# Shaping a minibinder interface on a TrmB domain

A loop methionine, close to a proline and flanked by glutamates, marked the binding site on the target, a transcription regulator TrmB N-terminal domain-containing protein from Halobacteria. Beside it, strands presented two isoleucines among basic side chains.

Target sequence: MNDVNRDKKGQFESEHGATVETVFEAMEPMEPYTTGEIADMVDAPRRTVYNYLEELAGQGRVRKKKPEPRRAIWIRTI

Starting minibinder, 88 residues: SPERRAFAASLEAAKAELRRMRRRGDMTPEGMANFLRELRAAVPPGDFLPIFAMAMKDLLAGVPDEAERRRIKQLNREMYARVEREAQ

Here is the predicted structure of the unmutated complex.
């Protein structure tokens, strides 16, 4: 087995259509969401959406809170 | 952990207060301002927005009337904006 498909699969994953801005625009301000809820809304893999939400949180555009150890909620602030 | 238990207790109290406010007709700018003032005083600063947002989502889930949900959402946005301005 060789690793040629890993590079092509990376390119194919970019074809989901979801972006950081797509995730941000799907969120209603002041509304709390789980990662799974947002993934369903934008029809994108949970892992991809989680990474986008982390980027938005790093930009200060969403707030992350973990009321339970395994469940983060995300809140768009603007 | 004690912090998570405190968060959960504060969240349940906020949910109950919002439901009482709705039942007695206090979903008004004055009523919301009093609620927000009391909530801010009762919780750590980092918990204020999460508790407010989660309690409002819980309230709205129990509101079947679309026009009422829209009014409450607008009140929520206006009061959040006021709270953020006051924190500046």
């Amino acid at each position: 087995m060789n690793d040629v498909n890993r590079d092509k699969k990376g390119q194919f994953e970019s074809e989901h259509g979801a972006t950081v801005e797509t995730v941000f625009e799907a969120m209603e301000p002041m509304e709390p969401y789980t990662t799974g809820e947002i993934a369903d809304m934008v029809d994108a893999p949970r892992r991809t959406v989680y990474n986008y939400l982390e980027e938005l949180a790093g930009q200060g555009r969403v707030r992350k809170k973990k009321p339970e150890p395994r469940r983060a909620i995300w809140i768009r602030t603007i | 952990s004690p912090e998570r238990r405190a968060f959960a207790a504060s969240l349940e109290a906020a949910k109950a207060e919002l439901r009482r406010m709705r039942r007695r007709g206090d979903m008004t700018p004055e009523g919301m301002a009093n609620f927000l003032r009391e909530l801010r005083a009762a919780v750590p600063p980092g918990d204020f927005l999460p508790i407010f947002a989660m309690a409002m989502k819980d309230l709205l889930a129990g509101v079947p009337d679309e026009a009422e949900r829209r009014r409450i959402k607008q009140l929520n946005r206006e009061m959040y904006a006021r709270v953020e301005r006051e924190a500046q």

The binder's helix 3 lay across the target's Met30, Pro32, Ile73 and Ile75. Helix 1 met the target's Lys65, Pro67 and Pro69, while helix 4 reached its Glu28 and Met30. Each round applied one or two swaps to the best design so far, the incumbent, and was judged against it. All structures and effects on binding came from a model's assessment of the interface, not from measurement.

## Helix 3 and the center of the site

Round 1 made the swap P50D at a binder proline that rested against the target's Lys65 and Ile75. The variant was predicted to bind more weakly and was set aside. It could not be placed reliably on the target. Burying a carboxylate beside an isoleucine probably cost more than the nearby lysine could repay.

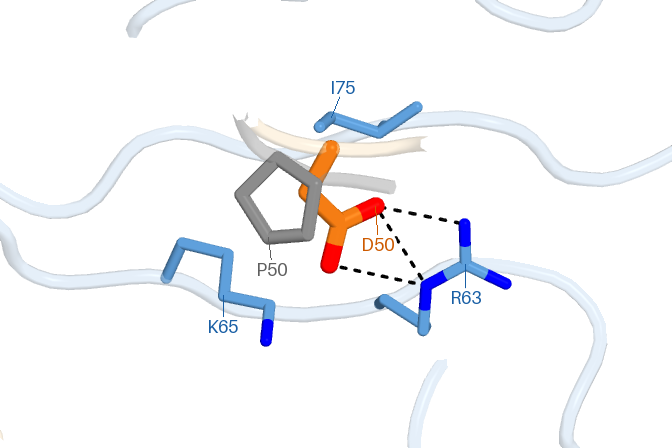
The P50D swap, with the old side chain in gray, the new one in orange, and target Arg63, Lys65 and Ile75 in blue. The close-ups each come from a single predicted structure, whose polar contacts are dashed; the text counts only contacts that most of the models share.

Round 2 combined A53L and K57R. The binder's Ala53 had touched target Pro32 and Ile75, and its Lys57 had lain against Pro32 while forming a salt bridge with target Glu37. The pair was predicted to be harmless but no improvement, so the incumbent stood. The leucine added target Met30 to its contacts as binder Phe52 lost it, and the arginine kept the lysine's contacts while hydrogen bonding to the Pro32 backbone. These gains and losses may have balanced.

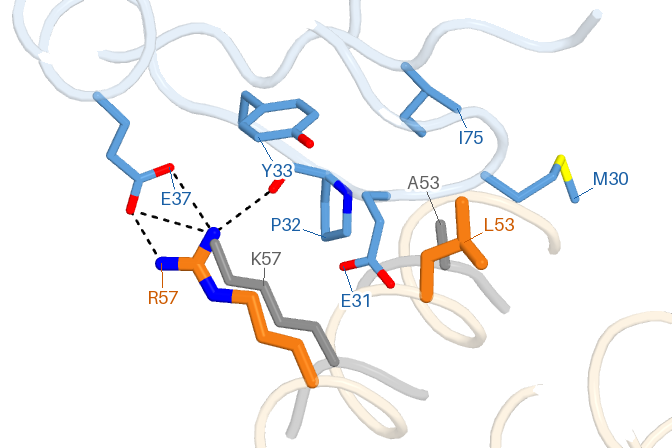
A53L and K57R beside target Met30, Pro32, Glu37 and Ile75.

In round 3, P50E again replaced the proline that met target Lys65 and Ile75. The result was a large predicted loss, with no dependable bound arrangement. A longer acidic side chain seemed no better suited to this partly nonpolar surface.

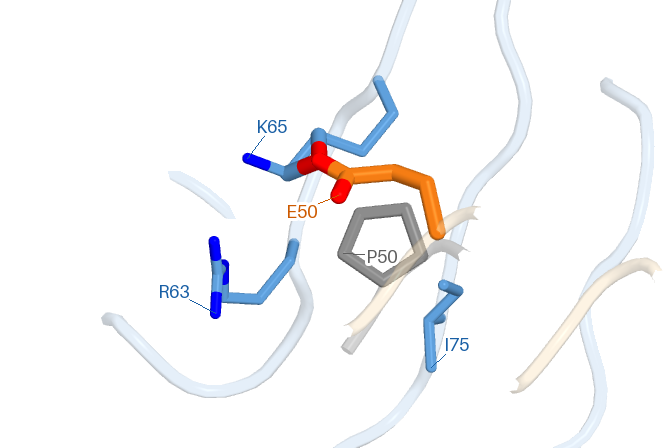
P50E with target Arg63, Lys65 and Ile75.

Round 4 paired P50K, at the same proline, with K57Q, at the lysine contacting target Pro32 and Glu37. Together they were computed to be strongly unfavorable, and the binder's placement became uncertain. Binder Lys50 may have been repelled by the target's basic strand, and glutamine could not form a salt bridge, but the two effects could not be separated.

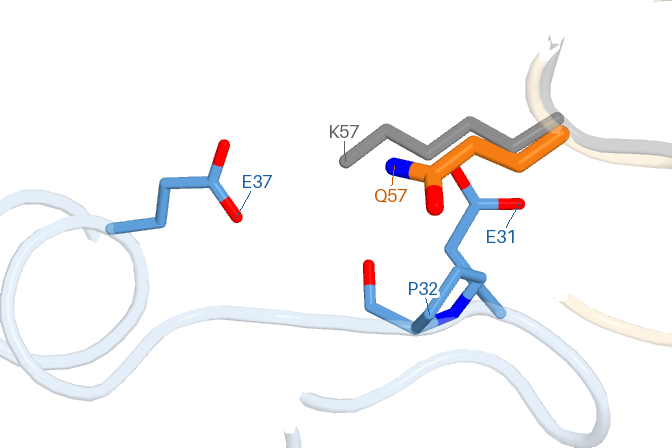
K57Q laid onto the earlier design's pose, with target Glu31, Pro32 and Glu37.

Round 5 introduced M54E and N76D. Binder Met54 had nestled among target Pro32, Pro67 and Ile73, whereas binder Asn76 only grazed target Met30. The swaps were predicted to destabilize the complex greatly, and no trustworthy model of it emerged. A charge in the nonpolar hollow was a plausible cause, although an aspartate near the target's acidic loop could also have contributed.

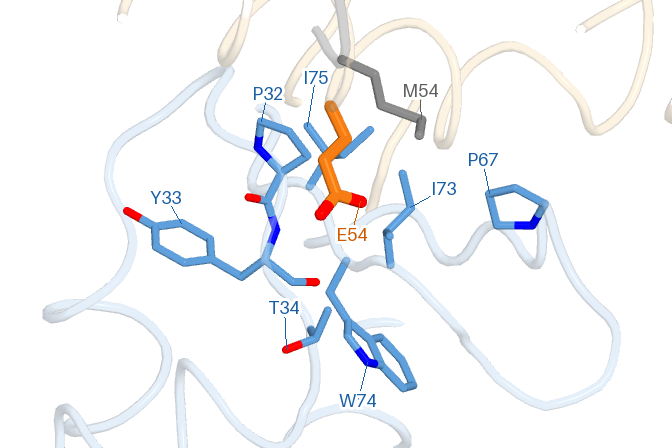
M54E laid onto the earlier design's pose, with target Pro32, Pro67, Ile73 and Ile75.

## The flanking helices and the rim

Round 6 tested K73I in helix 4, where the binder's lysine lay against target Glu28 and paired with its charge. This variant was predicted to bind far more weakly, leaving the starting design in place. Its contacts could not be assigned, but isoleucine presumably left the glutamate without a polar partner at this position.

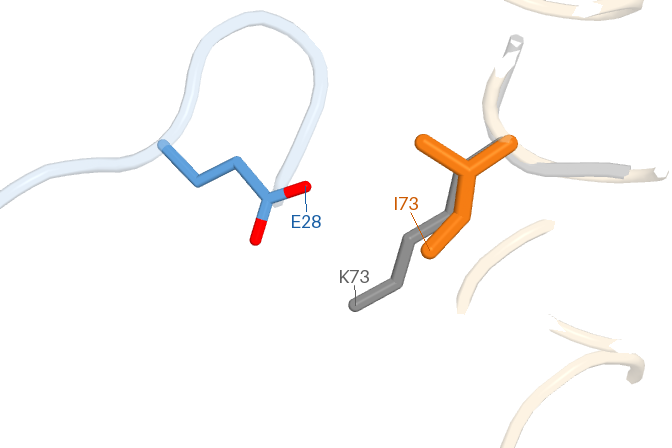
K73I laid onto the earlier design's pose, with target Glu28.

Round 7 made F7W in helix 1, where the binder's phenylalanine leaned on target Lys65 and Pro67. The swap brought a large predicted gain, and the variant became the incumbent. Tryptophan touched the same two residues, so its advantage probably lay in a broader ring covering more of the proline and of the lysine's hydrocarbon stem.

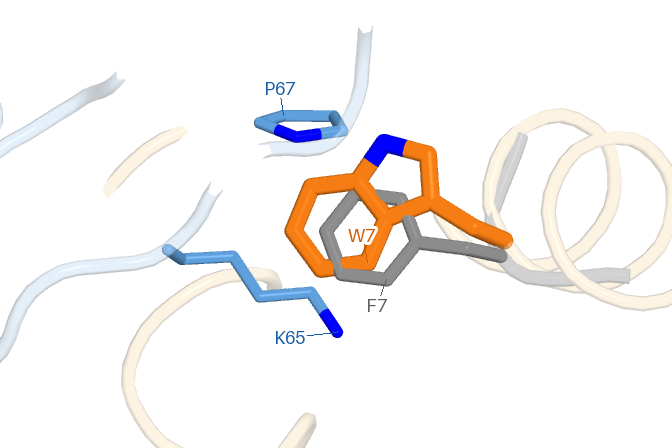
F7W with target Lys65 and Pro67.

In round 8, L60K replaced a binder leucine that only brushed target Glu31. It was predicted to be very harmful and was discarded. Despite the opposite charge nearby, no reliable complex was modelled. So slight an original contact did not explain the result; the leucine may have supported the binder's own fold.

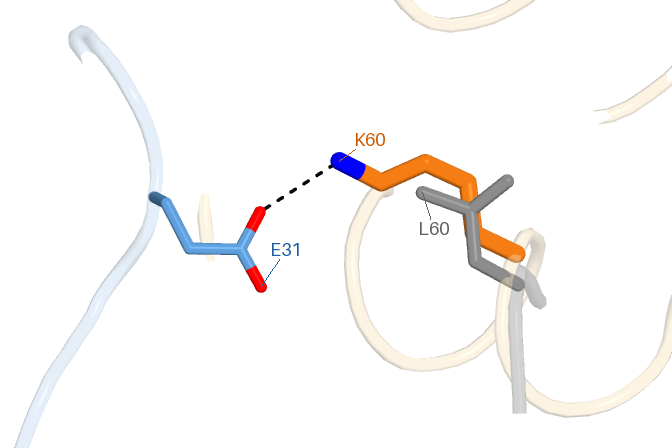
L60K beside target Glu31.

Round 9 applied R77Q to a binder arginine that formed a salt bridge with target Glu28. The swap was computed to be neutral and was not kept. Glutamine hydrogen bonded to the backbone of target Pro29 and rested on target Met30, which perhaps compensated for the lost ion pair.

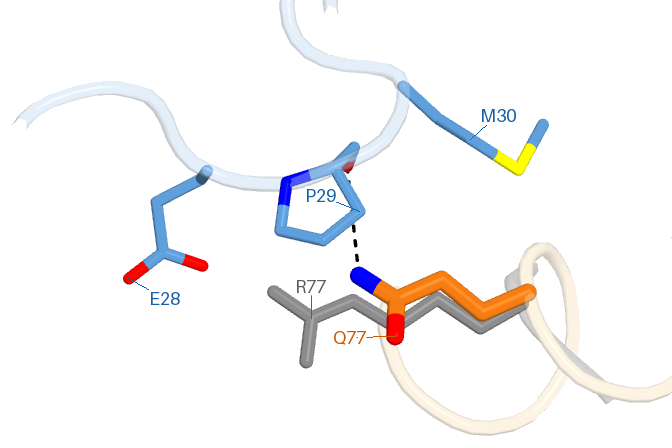
R77Q with target Glu28, Pro29 and Met30.

Round 10 joined K57H with L60M, altering the binder lysine that engaged target Pro32 and Glu37 and the leucine at the edge of target Glu31. A large predicted loss followed, and the binding geometry was unresolved. Histidine, shorter and mostly uncharged, would be a poor partner for Glu37, though the methionine might have shared the blame.

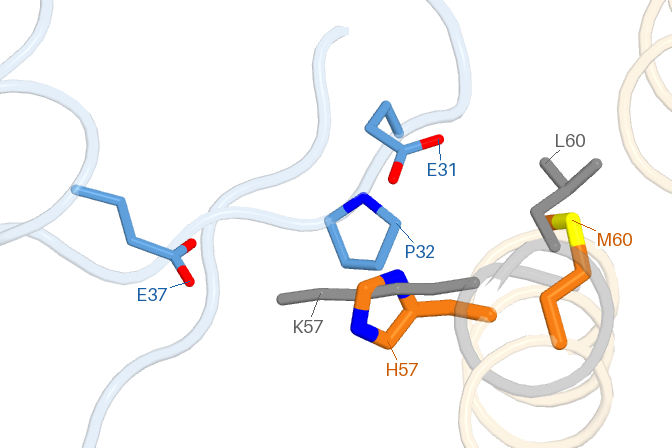
K57H and L60M with target Glu31, Pro32 and Glu37.

Round 11 made F52Y, adding a hydroxyl to a binder ring that touched target Met30. This was predicted to destabilize the complex severely, and the incumbent stayed. With no credible bound structure the reason remained open, but the hydroxyl may have been buried without a hydrogen-bond partner.

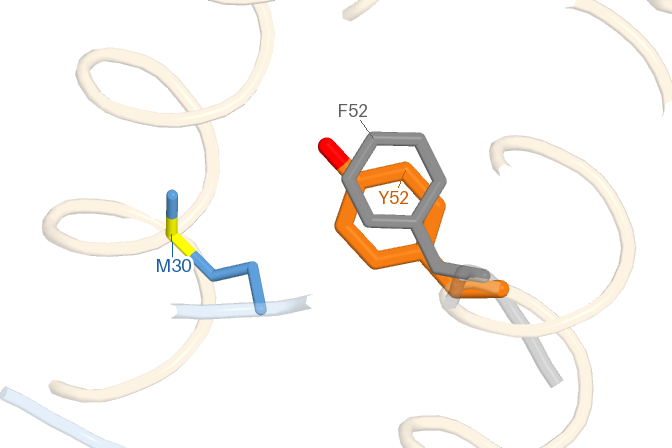
F52Y beside target Met30.

Round 12 combined W7Y and L49V. Binder Trp7 had covered target Lys65 and Pro67, and binder Leu49 had spanned target Met30 and Ile75. The variant was predicted to bind more weakly and was dropped. Tyrosine retained both partners, while valine kept Ile75 but exchanged Met30 for target Arg63. The salt bridge from binder Lys57 to target Glu37 also disappeared. Either smaller side chain could have loosened the fit.

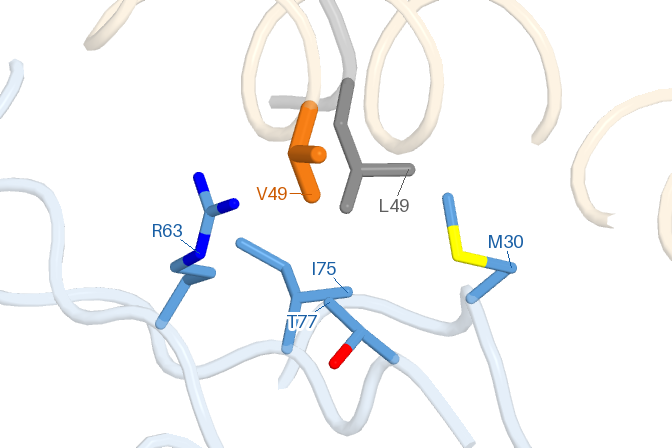
L49V with target Met30, Arg63, Ile75 and Thr77.

In round 13, K73Y replaced the binder lysine paired with target Glu28. Predicted binding was about unchanged, and lysine was retained. Tyrosine hydrogen bonded to Glu28 and to the backbone of target Pro29, while binder Arg77 gained contact with target Pro29 and Met30. Set beside K73I, this suggested that a hydrogen-bond donor could stand in for the charge.

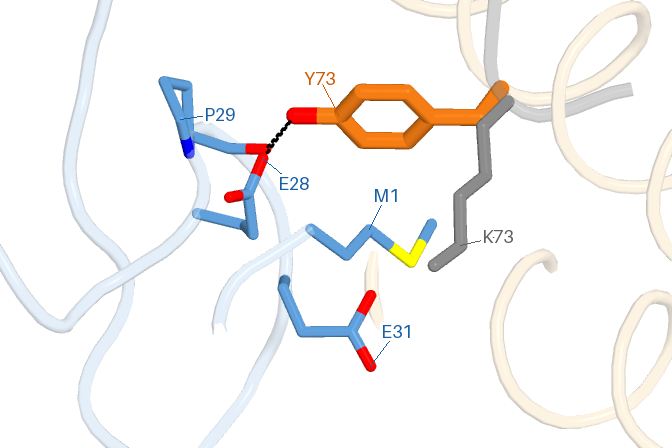
K73Y with target Glu28, Pro29 and Glu31.

Round 14 tried W7I at the binder ring lying over target Lys65 and Pro67. The swap was computed to be highly unfavorable, so tryptophan remained. The variant had no well-defined placement, and its compact, branched side chain probably could not replace a flat aromatic face.

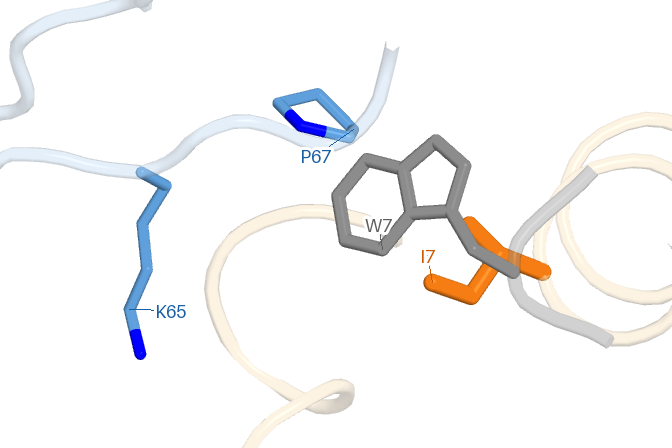
W7I with target Lys65 and Pro67.

## The target's strands and methionine loop

Round 15 brought together G46A and M54L. Binder Gly46 had made glancing contact with target Arg63, and binder Met54 had sat against target Pro32 and Ile73. The pair was predicted to bind much more weakly and was rejected. Alanine made no consistent target contact, leucine kept both of the methionine's partners, and binder Phe52 parted from target Met30. These modest changes did not readily explain so large an effect, although either swap might have shifted helix 3.

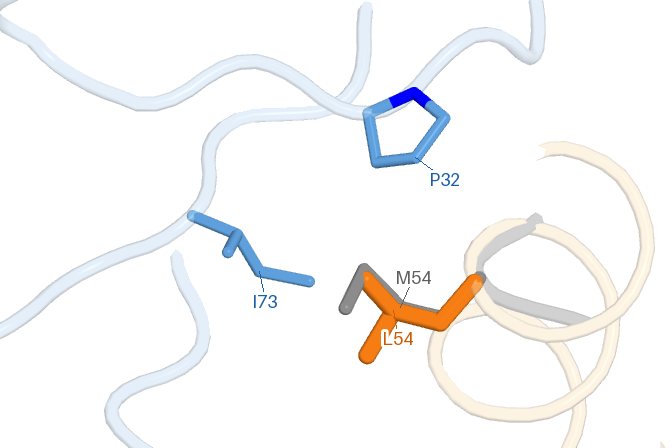
M54L with target Pro32 and Ile73.

Round 16 made P50F at the binder proline resting on target Lys65 and Ile75. The variant was predicted to bind more tightly and became the incumbent. Phenylalanine extended across target Arg63, Lys64, Lys65, Ile73 and Ile75. Elsewhere, binder Lys73 gained a salt bridge with target Glu31, and binder Ala53 lost touch with Ile75. The strands appeared to offer a nonpolar platform, built from isoleucines and the stems of basic residues, that suited a ring better than a charge.

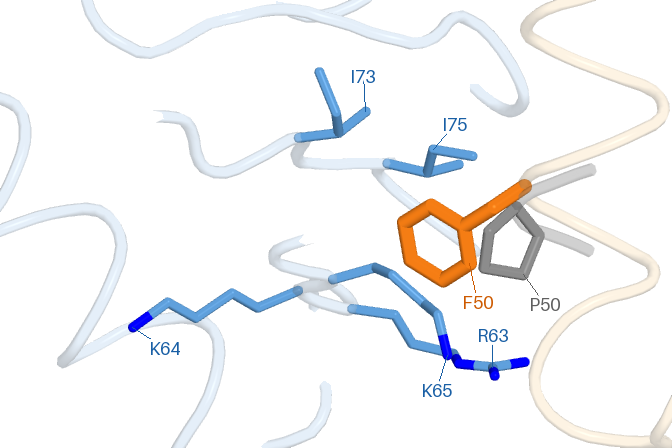
P50F with target Arg63, Lys64, Lys65, Ile73 and Ile75.

Round 17 paired D26E, in a binder loop with no lasting target contact, with Y80K, at a helix 4 tyrosine that lay against target Met30. The combination was predicted to be helpful and was carried forward. Binder Lys80 still touched Met30, hydrogen bonded to its backbone and formed a salt bridge with target Glu31. Binder Asn76 also gained a hydrogen bond to Glu31, while binder Lys73 lost its bridge there and binder Leu49 left target Arg63. The new polar contacts offered a plausible explanation, since binder Glu26 still made no lasting contact, but neither swap was tested alone.

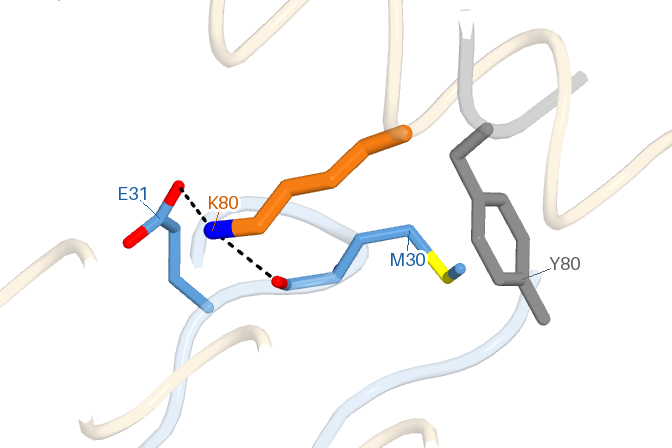
Y80K with target Met30 and Glu31.

## The interface as a whole

The best design carried F7W, D26E, P50F and Y80K. It was predicted to bind far more tightly than the starting design, and its interface was modelled with confidence.

Final sequence: SPERRAWAASLEAAKAELRRMRRRGEMTPEGMANFLRELRAAVPPGDFLFIFAMAMKDLLAGVPDEAERRRIKQLNREMKARVEREAQ

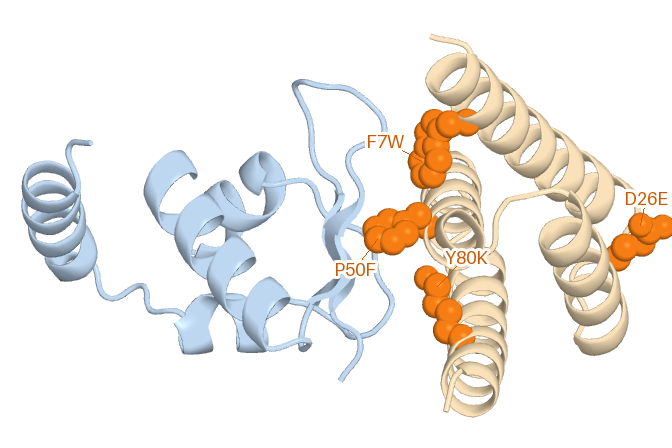
The final complex, with the target in pale blue, the binder in pale orange and the side chains that differ from the start as orange spheres.

The predictions favored broad aromatic side chains at two binder positions: tryptophan at 7, over target Lys65 and Pro67, and phenylalanine at 50, across the target's strands. Around them they favored a nonpolar helix 3 face, with binder Leu49, Ala53 and Met54 covering target Met30, Pro32, Ile73 and Ile75.

At the acidic rim, they favored long basic side chains: lysine or arginine at binder position 57 for target Glu37 and, on the evidence of a paired swap, lysine at 80 for target Glu31. Binder positions 73 and 77 tolerated uncharged hydrogen-bond donors, and neither was among the final design's main contacts.

The predictions argued against acidic residues at binder position 50, isoleucine at 7 or 73, tyrosine at 52 and lysine at 60. Lysine at 50, glutamate or leucine at 54, and glutamine or histidine at 57 also looked best avoided, although each was seen only alongside another swap.